The target is the bacterial ribonuclease VapC: MTLFVDTTVWYAAADSADRSNARAREILSAGDRLVTTDHVLVECWTLLRARIHRAAAETFWDGLRGGIARIESVGVADLHAAWAIGRAFQHQDFPIVNRTSFAVMERLGVERVASFDNGFAIYRYGPRRARAFRVVR

The starting binder is a nanobody, numbered sequentially along its chain: QVQLVESGGGLVQAGGSLRLSCGASGTKVEEYIMGWYRQASGKQRELVASILGGLGTNYADSVKGRFTISRDNAKNTVYLQMNSLKPEDTAVYYCKALNQQYPPPLEYWGQGTQVTVSS

Structure prediction before any mutation:
């Protein structure tokens, strides 16, 4: 089955000191067809460089180049949808990469997400915003 | 064409060691997520170990501390070092190469190598 992977799971898998490292690696190895975005790639790379060092960020990027996941490009329509999500959820502090991830997931019809970020559990979409993602953590 | 060929299986007494090799041709192992799987008679195929590239390695709980996966890019080969073998490790061991970067995903399996651990 298809599984969207957000920054928190990539980061935890790439940082051997992360308390969720083992769980993140287990999720990534469970046999799902993995998808993420170029926005998530950039966000994770940037966090690894800032919190650890550049070599960790480069090693993470090398790992993605090995093809563990499909990297979906965030397009102009996704950016518009992400902007609209921000307007619809004015009291939620959804960062831009969360919102572009929501938009891409809706466009691809992907309902399952691996994430330690509670925002994915809060977000609602579809008719009358009745639908929720299935969060794997 | 991509081919994976496992070798190094055989009969070994409990407590012994084996090293499995997975030689790849038609591609480079560093362009794939490489893994070892096993299937015991009458059971489902299960993950034993995988190399997630820069995201590290992963092991099944049943083999942690006893098995080590490694990769030699120059020889285009992936290894599974199996120490402290137990009868429950008896299975056919398969090498898998996976790349999901582009649709459709690229997935290749070896033909498998038998490992038999006697008491």
């Amino acid at each position: 089955m298809t599984l969207f992977v957000d920054t928190t799971v990539w980061y935890a898998a790439a940082d051997s000191a992360d308390r969720s490292n083992a769980r993140a690696r287990e999720i990534l190895s469970a046999g799902d067809r993995l998808v993420t975005t170029d926005h998530v790639l950039v966000e994770c790379w940037t966090l690894l460089r800032a919190r650890i060092h550049r070599a960790a960020a480069e090693t993470f990027w090398d790992g993605l180049r090995g093809g563990i996941a499909r990297i979906e490009s965030v397009g102009v329509a996704d950016l518009h949808a992400a902007w609209a999500i921000g307007r619809a959820f004015q009291h939620q502090d959804f960062p831009i990469v969360n919102r572009t991830s929501f938009a891409v997931m809706e466009r691809l019809g992907v309902e399952r997400v691996a994430s330690f970020d509670n925002g994915f559990a809060i977000y609602r979409y579809g008719p009358r915003r009745a639908r929720a993602f299935r969060v794997v953590r | 064409q991509v081919q994976l060929v496992e070798s190094g299986g055989g009969l070994v007494q409990a407590g012994g060691s084996l090293r499995l090799s997975c030689g790849a041709s038609g591609t480079k192992v560093e362009e794939y997520i490489m893994g070892w799987y096993r299937q015991a008679s009458g059971k489902q195929r299960e993950l034993v170990a995988s190399i997630l590239g820069g995201l590290g390695t992963n092991y099944a709980d049943s083999v942690k501390g006893r098995f080590t996966i490694s990769r030699d890019n120059a020889k285009n080969t992936v290894y599974l070092q199996m120490n402290s073998l137990k009868p429950e490790d008896t299975a056919v061991y398969y090498c898998k190469a996976l790349n999901q970067q582009y649709p459709p995903p690229l997935e290749y399996w070896g033909q498998g190598t038998q490992v038999t651990v006697s008491s």

Every structure and outcome here reflects how a prediction model sees the interface, and none is a laboratory measurement.

## Trial 1: positions 52 and 104

The starting design is the first reference, and the mutations are Leu52→His and Pro104→Ser. Leu52, in CDR2, lies against the target's Arg25 and Ile68, while Pro104, in CDR3, has no consistent contact. The substitutions are predicted to reduce affinity sharply. The variant has no reliable binding pose, so its contacts cannot be read. Polar histidine may be a poor neighbor for Ile68, or losing proline may loosen CDR3.

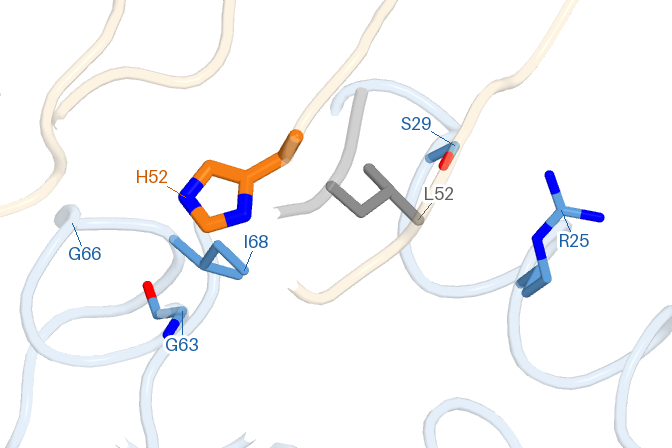
Leu52→His near the target's Arg25, Ser29 and Ile68, with the old side chain gray, the new one orange and target residues blue. Here and below, any dashes link polar atoms that lie close in one sampled model; some don't hold up in repeat predictions, and the text doesn't count them.

## Trial 2: positions 31 and 33

Glu31→Asn and Ile33→Ser both fall in CDR1. Glu31 grazes the target's Gly66, and Ile33 rests on its Ile68. Against the reference, the predicted outcome is a wash, and neither mutation is kept. Asn31 still grazes Gly66, and Ser33 only brushes Gly66 and Ile68. The binder's Gln100 stops packing on Ile68, while its Ser50 gains a hydrogen bond to the target's Ser29, so losses and gains may cancel.

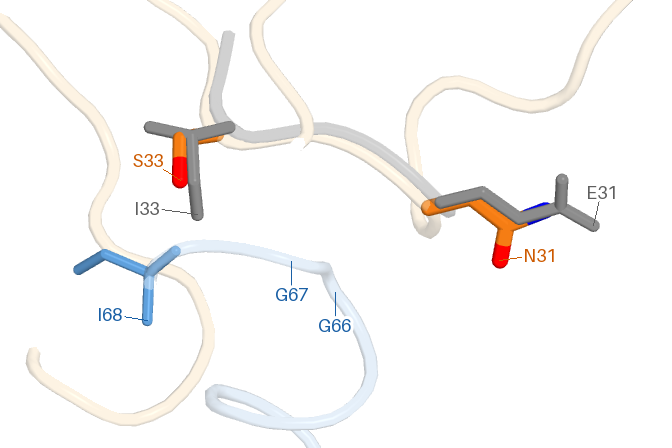
Ile33→Ser and Glu31→Asn beside the target's Gly66, Gly67 and Ile68.

## Trial 3: positions 57 and 100

Next come Thr57→Tyr in CDR2 and Gln100→Val in CDR3. Thr57 is only just in reach of the target's Arg25. Gln100 packs against the target's Arg33, Ile68 and Ala69, pairs backbone to backbone with Gly67 and Arg70, and hydrogen-bonds through its side chain to the Ile68 backbone. For modelled binding, the pair is very harmful, and no dependable pose emerges. Valine is short, branched and unable to make that side-chain bond, a plausible cause, though the bulky tyrosine may contribute.

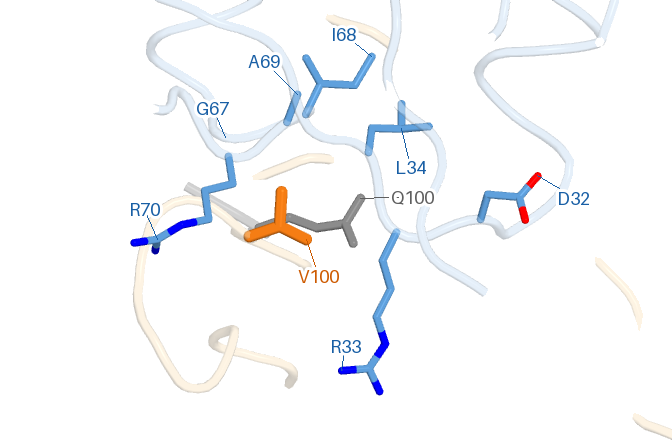
Gln100→Val among the target's Arg33, Gly67, Ile68, Ala69 and Arg70.

## Trial 4: positions 55 and 99

This trial combines Leu55→Gln with Asn99→Ser. Leu55, in CDR2, nestles against the target's Trp10, Ala13, Ala14, Phe60 and Ile68, and its backbone hydrogen-bonds to Arg25. Asn99, in CDR3, skims the target's Gly66 and Gly67. The expectation is that these mutations weaken binding greatly. The model cannot place the variant with confidence. A likely reason is that glutamine's amide would have to shed water to enter a nonpolar patch offering little in return, although Ser99 cannot be cleared.

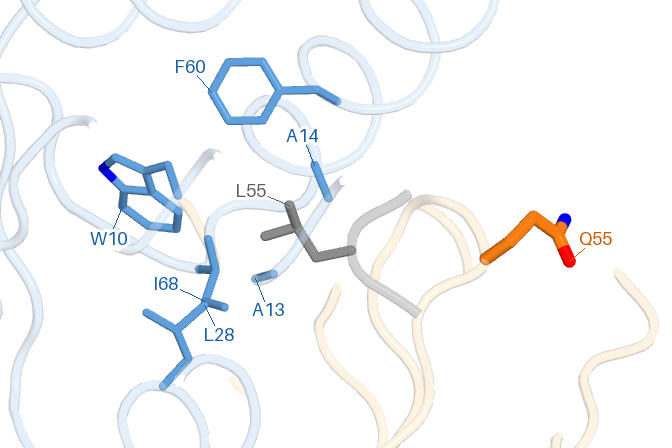
Leu55→Gln, laid onto the reference pose, with the target's Trp10, Ala13, Ala14, Phe60 and Ile68.

## Trial 5: positions 98 and 105

Leu98→His and Pro105→Gln are both in CDR3. Leu98 lightly touches the target's Gly66 and Gly67, and Pro105 sits against its Arg33. The substitutions lower predicted affinity by a wide margin, leaving the pose uncertain. Proline restricts the backbone and leucine can support a loop through nonpolar packing, so either change may unsettle CDR3.

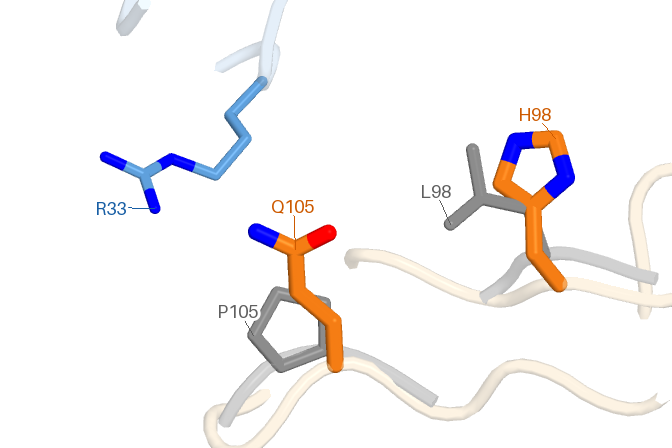
Pro105→Gln and Leu98→His, shown with the target's Arg33.

## Trial 6: positions 32 and 57

The mutations are Tyr32→Leu in CDR1 and Thr57→Lys in CDR2. Both old residues are peripheral, with Tyr32 brushing the target's Gly66 and Thr57 its Arg25. Relative to the reference, the computed result is a large loss, with no trustworthy pose. Such faint contacts do not explain it. The ring at 32 may support CDR1, or lysine may be unwelcome near Arg25.

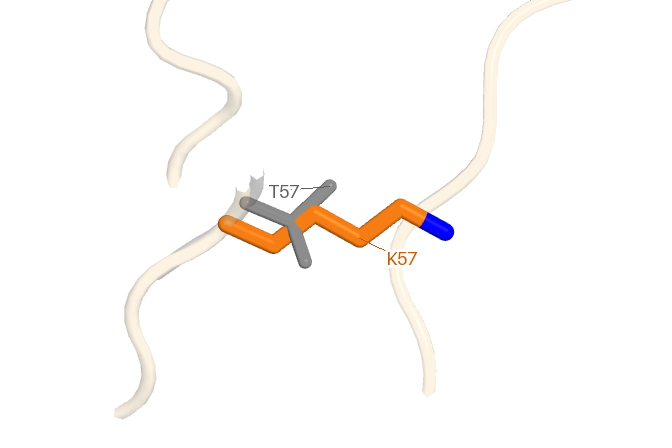
Thr57→Lys, with no target residue close enough to be drawn.

## Trial 7: positions 99 and 101

Asn99→Tyr and Gln101→His flank the binder's Gln100. Asn99 skims the target's Gly66 and Gly67, while Gln101 loosely borders its Arg65, Gly67, Ala69, Arg70 and Ile71. For binding to the target, the pair is predicted to be highly detrimental. No pose is secure enough to interpret. New rings on both sides of Gln100 might disturb its backbone pairing, but the old contacts offer no firm explanation.

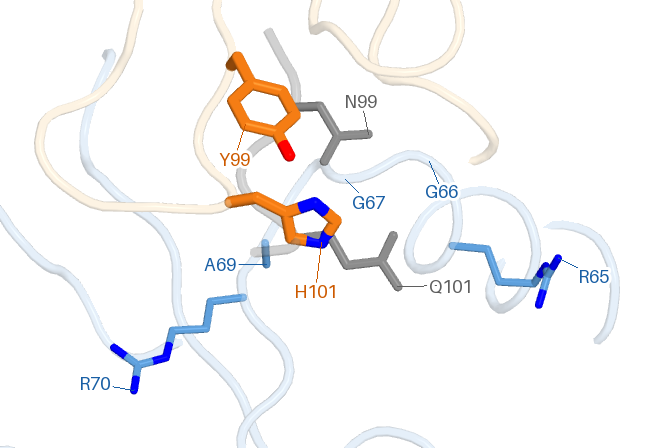
Gln101→His and Asn99→Tyr near the target's Arg65, Gly66, Gly67, Ala69 and Arg70.

## Trial 8: positions 52 and 104

Here the mutations are Leu52→Ser and Pro104→Arg. Leu52 contacts the target's Arg25 and Ile68, and Pro104 has no steady partner. The prediction is that they weaken binding severely, and the binder finds no convincing placement. Like histidine, serine removes a nonpolar surface from beside Ile68. Both trials also remove Pro104, however, so the leucine's packing and the proline's rigidity remain competing explanations.

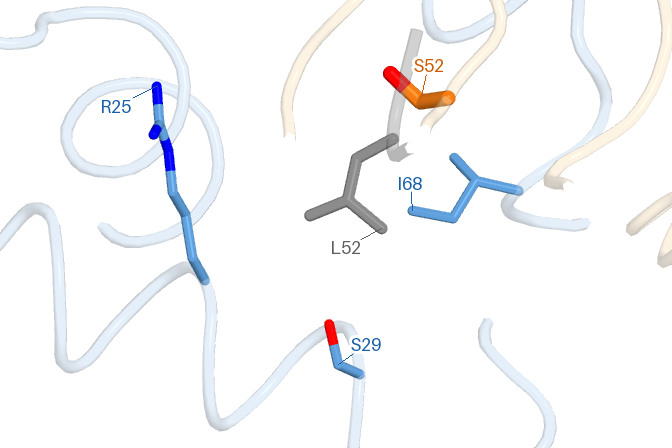
Leu52→Ser, superimposed on the reference pose, beside the target's Arg25, Ser29 and Ile68.

## Trial 9: positions 98 and 103

Leu98→Ile and Pro103→Ser alter CDR3. Leu98 grazes the target's Gly66 and Gly67, and Pro103 leans on its Arg70. The substitutions reduce predicted affinity, and the reference stands. The pose is again unreliable. Serine may make the loop more flexible and give up the Arg70 packing, while isoleucine, which branches closer to the backbone, may not fit where leucine does.

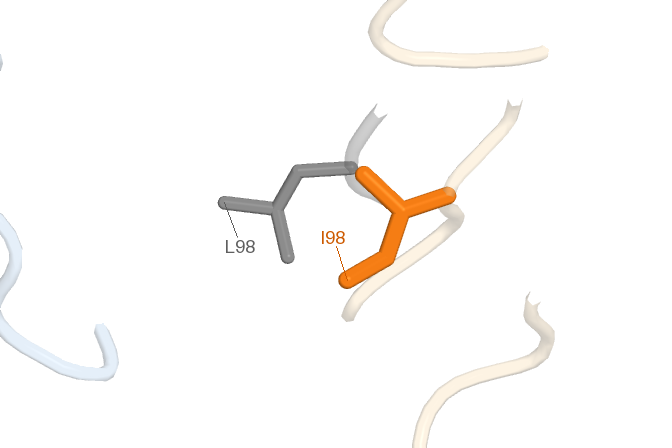
Leu98→Ile, with no target residue near enough to appear.

## Trial 10: positions 32 and 101

This trial pairs Tyr32→Phe with Gln101→Leu. Tyr32 brushes the target's Gly66, and Gln101 makes only glancing contact with its Arg65, Gly67 and Ala69 through Ile71. Compared with the reference, the modelled outcome is a gain, and this variant becomes the reference. Phe32 still just reaches Gly66. Leu101 now packs against Ile71, though the binder's Gln100 loses its packing on Ile68. The new nonpolar contact is a plausible source of the gain, but removing the hydroxyl at 32 could also matter.

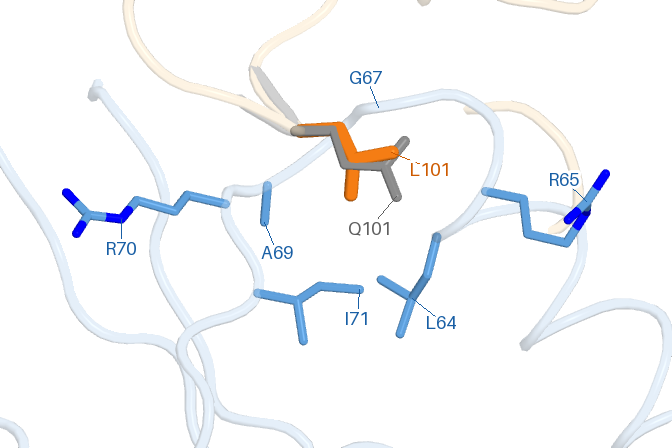
Gln101→Leu among the target's Leu64, Arg65, Arg70 and Ile71.

## Trial 11: positions 31 and 101

The mutations are Glu31→Asn and Leu101→Arg. Glu31 grazes the target's Gly66, and Leu101 rests on its Ile71. For predicted binding, the pair is beneficial, and both are carried forward. Asn31 remains at the edge of Gly66, while Arg101 gives up the Ile71 packing and comes close to the target's Arg65. Like charges normally repel, so these contacts do not account for the improvement. They do suggest that packing on Ile71 is dispensable.

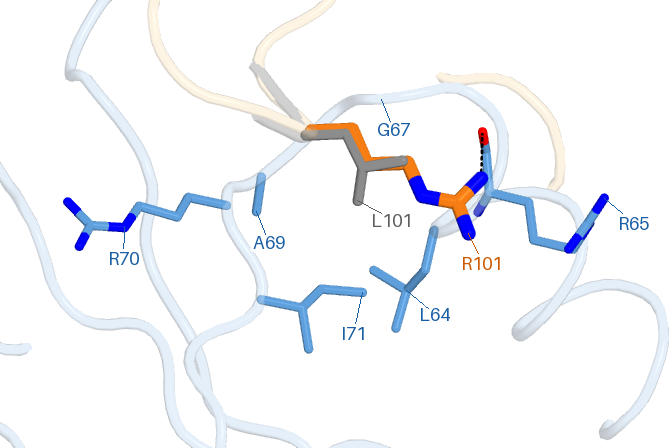
Leu101→Arg near the target's Leu64, Arg65, Arg70 and Ile71.

## Trial 12: positions 55 and 105

Next are Leu55→Trp and Pro105→Asp. Leu55 packs on the target's Trp10, Ala13, Ala14 and Ile68, with a backbone hydrogen bond to Arg25, and Pro105 lies against its Arg33. These mutations are expected to weaken binding substantially.

Trp55 keeps Trp10, Ala13 and Ile68, reaches Leu28, Phe60, Gly63 and Leu64, and hydrogen-bonds to the Gly63 backbone. It loses Ala14, and the Arg25 bond passes to the binder's Gly54. Asp105 forms a salt bridge with Arg33. Elsewhere, the binder's Leu47 and Ser50 let go of the target's Ser29, and Leu52 shifts from Arg25 to Ser29. The large ring may displace CDR2, or CDR3 may need its proline more than a salt bridge.

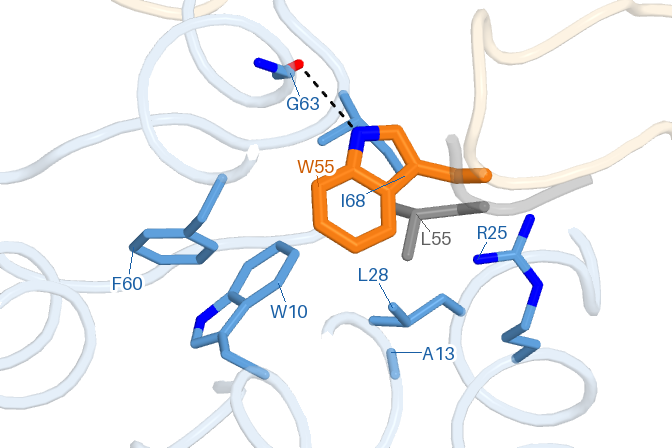
Leu55→Trp, with the old binder laid onto the new pose, among the target's Trp10, Ala13, Leu28, Phe60, Gly63 and Ile68.

## Trial 13: positions 54 and 103

Gly54→Tyr in CDR2 accompanies Pro103→Arg in CDR3. Gly54 skims the target's Thr59 and Gly63, and in the current reference Pro103 has no consistent contact. The substitutions cut predicted affinity steeply.

Tyr54 packs against the target's Trp10, Ala14, Phe60 and Ile68, and Arg103 forms a salt bridge with its Glu72 but sits near its Arg70. The binder's Leu47, Ser50 and Leu52 change as in trial 12, while its Leu55 gains Leu28 and its Ile33 gains Gly67. Charge repulsion or a loosened CDR3 could be responsible, as could tyrosine crowding the patch that Leu55 uses.

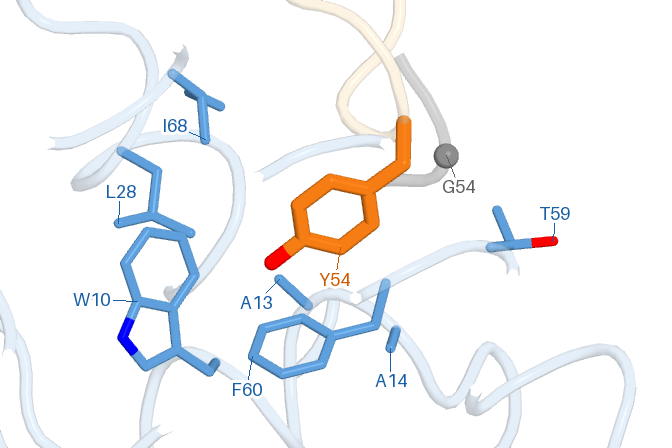
Gly54→Tyr with the target's Trp10, Ala14, Thr59, Phe60 and Ile68.

## Trial 14: positions 33 and 54

This trial combines Ile33→Phe with Gly54→Tyr. Ile33 rests on the target's Ile68, and Gly54 lightly touches its Thr59 and Gly63. With the reference as the point of comparison, the predicted outcome is a gain, and both mutations are kept.

Phe33 lies against the target's Gly31. Tyr54 packs on Thr59, Phe60 and Ile68, its hydroxyl hydrogen-bonds to the Phe60 backbone, and its own backbone bonds to Arg25. The binder's Asn31 now packs on Gly63 and Gly66 and pairs backbone to backbone with Ile68. The rings probably fill space that smaller residues leave open.

Leu47, Ser50 and Leu52 lose the same contacts as in trials 12 and 13, so those losses alone are unlikely to explain either setback. Suspicion for trial 13 shifts toward Arg103, although Tyr54 sits differently here and may depend on Phe33.

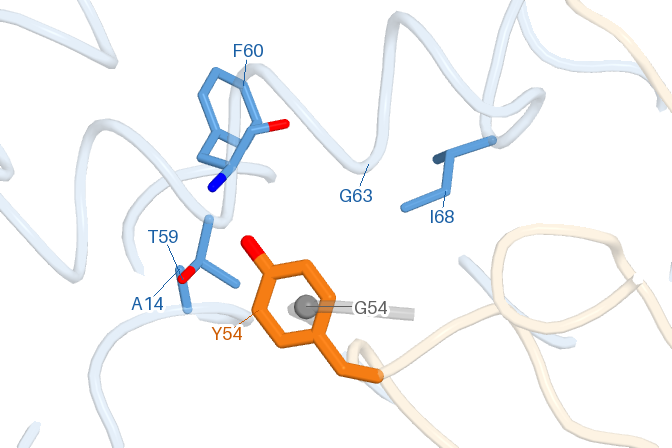
Gly54→Tyr beside the target's Thr59, Phe60, Gly63 and Ile68.

## Trial 15: positions 29 and 32

Val29→Ile and Phe32→Tyr are both in CDR1. Val29 has no steady contact, and Phe32 grazes the target's Gly66. For computed binding, the pair is harmful, and it is dropped.

Neither new residue holds a contact. The binder's Asn31 loses its Gly63 packing and its backbone pairing with Ile68, and Tyr54 loses its bond to Phe60. In exchange, Asn99 bonds to the target's Gly66 backbone and packs on Gly67, and Glu107 forms a salt bridge with the target's Arg33. The effect appears indirect, perhaps because added bulk shifts CDR1. It echoes trial 10 in favoring phenylalanine at 32, but neither trial isolates that change.

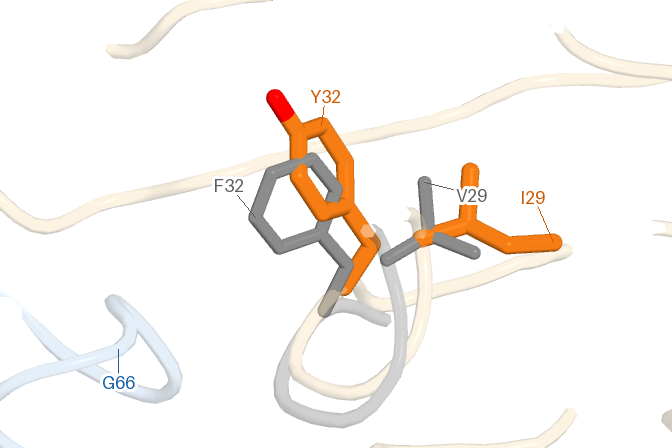
Phe32→Tyr and Val29→Ile, shown with the target's Gly66.

## Trial 16: positions 54 and 55

The mutations are Tyr54→Phe and Leu55→Phe. Tyr54 packs on the target's Thr59, Phe60 and Ile68 and hydrogen-bonds to Arg25 and the Phe60 backbone. Leu55 contacts its Trp10, Ala13, Ala14, Leu28 and Ile68. The prediction is that the pair weakens binding, so the reference is unchanged.

Without a hydroxyl, Phe54 loses the Phe60 bond, and it trades Ile68 for Gly63. Phe55 gains Phe60, Gly63, Leu64 and a backbone bond to Arg25, but leaves Ala13 and Ala14. Smaller shifts affect the binder's Asn31, Phe32 and Arg101. The missing hydrogen bond may be costly, and since tryptophan also leaves Ala14, rings at 55 may fit this patch less well than leucine.

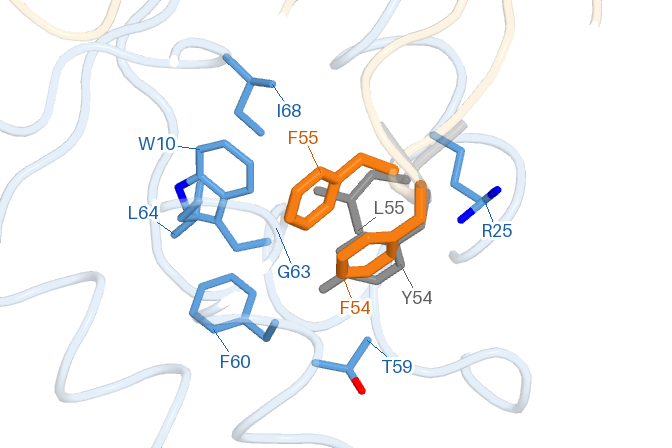
Leu55→Phe and Tyr54→Phe among the target's Trp10, Arg25, Thr59, Phe60, Leu64 and Ile68.

## The resulting design

The best design overall comes from trial 14: QVQLVESGGGLVQAGGSLRLSCGASGTKVENFFMGWYRQASGKQRELVASILGYLGTNYADSVKGRFTISRDNAKNTVYLQMNSLKPEDTAVYYCKALNQRYPPPLEYWGQGTQVTVSS

It carries Glu31→Asn, Tyr32→Phe, Ile33→Phe, Gly54→Tyr and Gln101→Arg. It is predicted to bind far better than the starting design, and its interface is modelled with confidence.

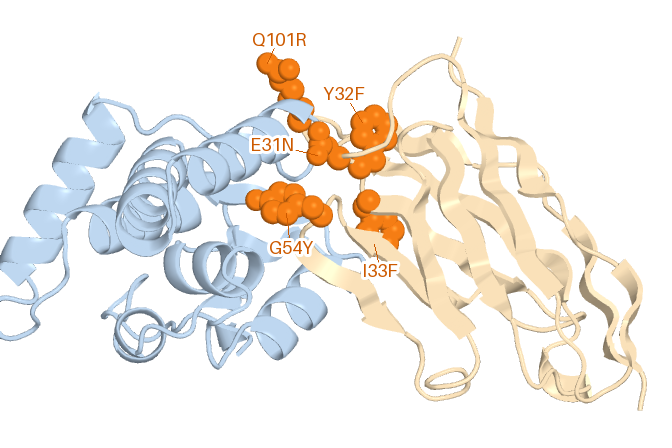
The whole final complex, with the target pale blue, the binder pale orange and the side chains that differ from the start as orange spheres.

## What the predictions favor

Because mutations come in pairs, preferences at single positions are inferences. In CDR2, the predictions favor leucine at 55 for the target's nonpolar patch of Trp10, Ala13, Ala14, Leu28 and Ile68. Beside it, they favor tyrosine at 54, whose ring packs while its hydroxyl reaches the Phe60 backbone, and a nonpolar residue such as leucine at 52. The binder's Ser50, Thr57 and Asn58 hydrogen-bond around the target's Ser29, and framework Lys64 forms a salt bridge with its Glu26.

In CDR3, they favor glutamine at 100, bonding to the target's backbone at Leu34 and between Gly67 and Arg70, and prolines at 103 to 105. Position 101 accepts leucine or arginine, and in the final model Arg101 packs on the target's Arg65 and bonds to its backbone despite their shared charge. In CDR1, they favor asparagine at 31, close against the target's Gly63, Gly66 and Ile68, with phenylalanine at 32 and 33.

The changes to avoid, on these predictions, are polar residues at 52 or 55, aromatic rings at 55, large residues at 57, and replacing Gln100 or the CDR3 prolines, even when a new salt bridge results.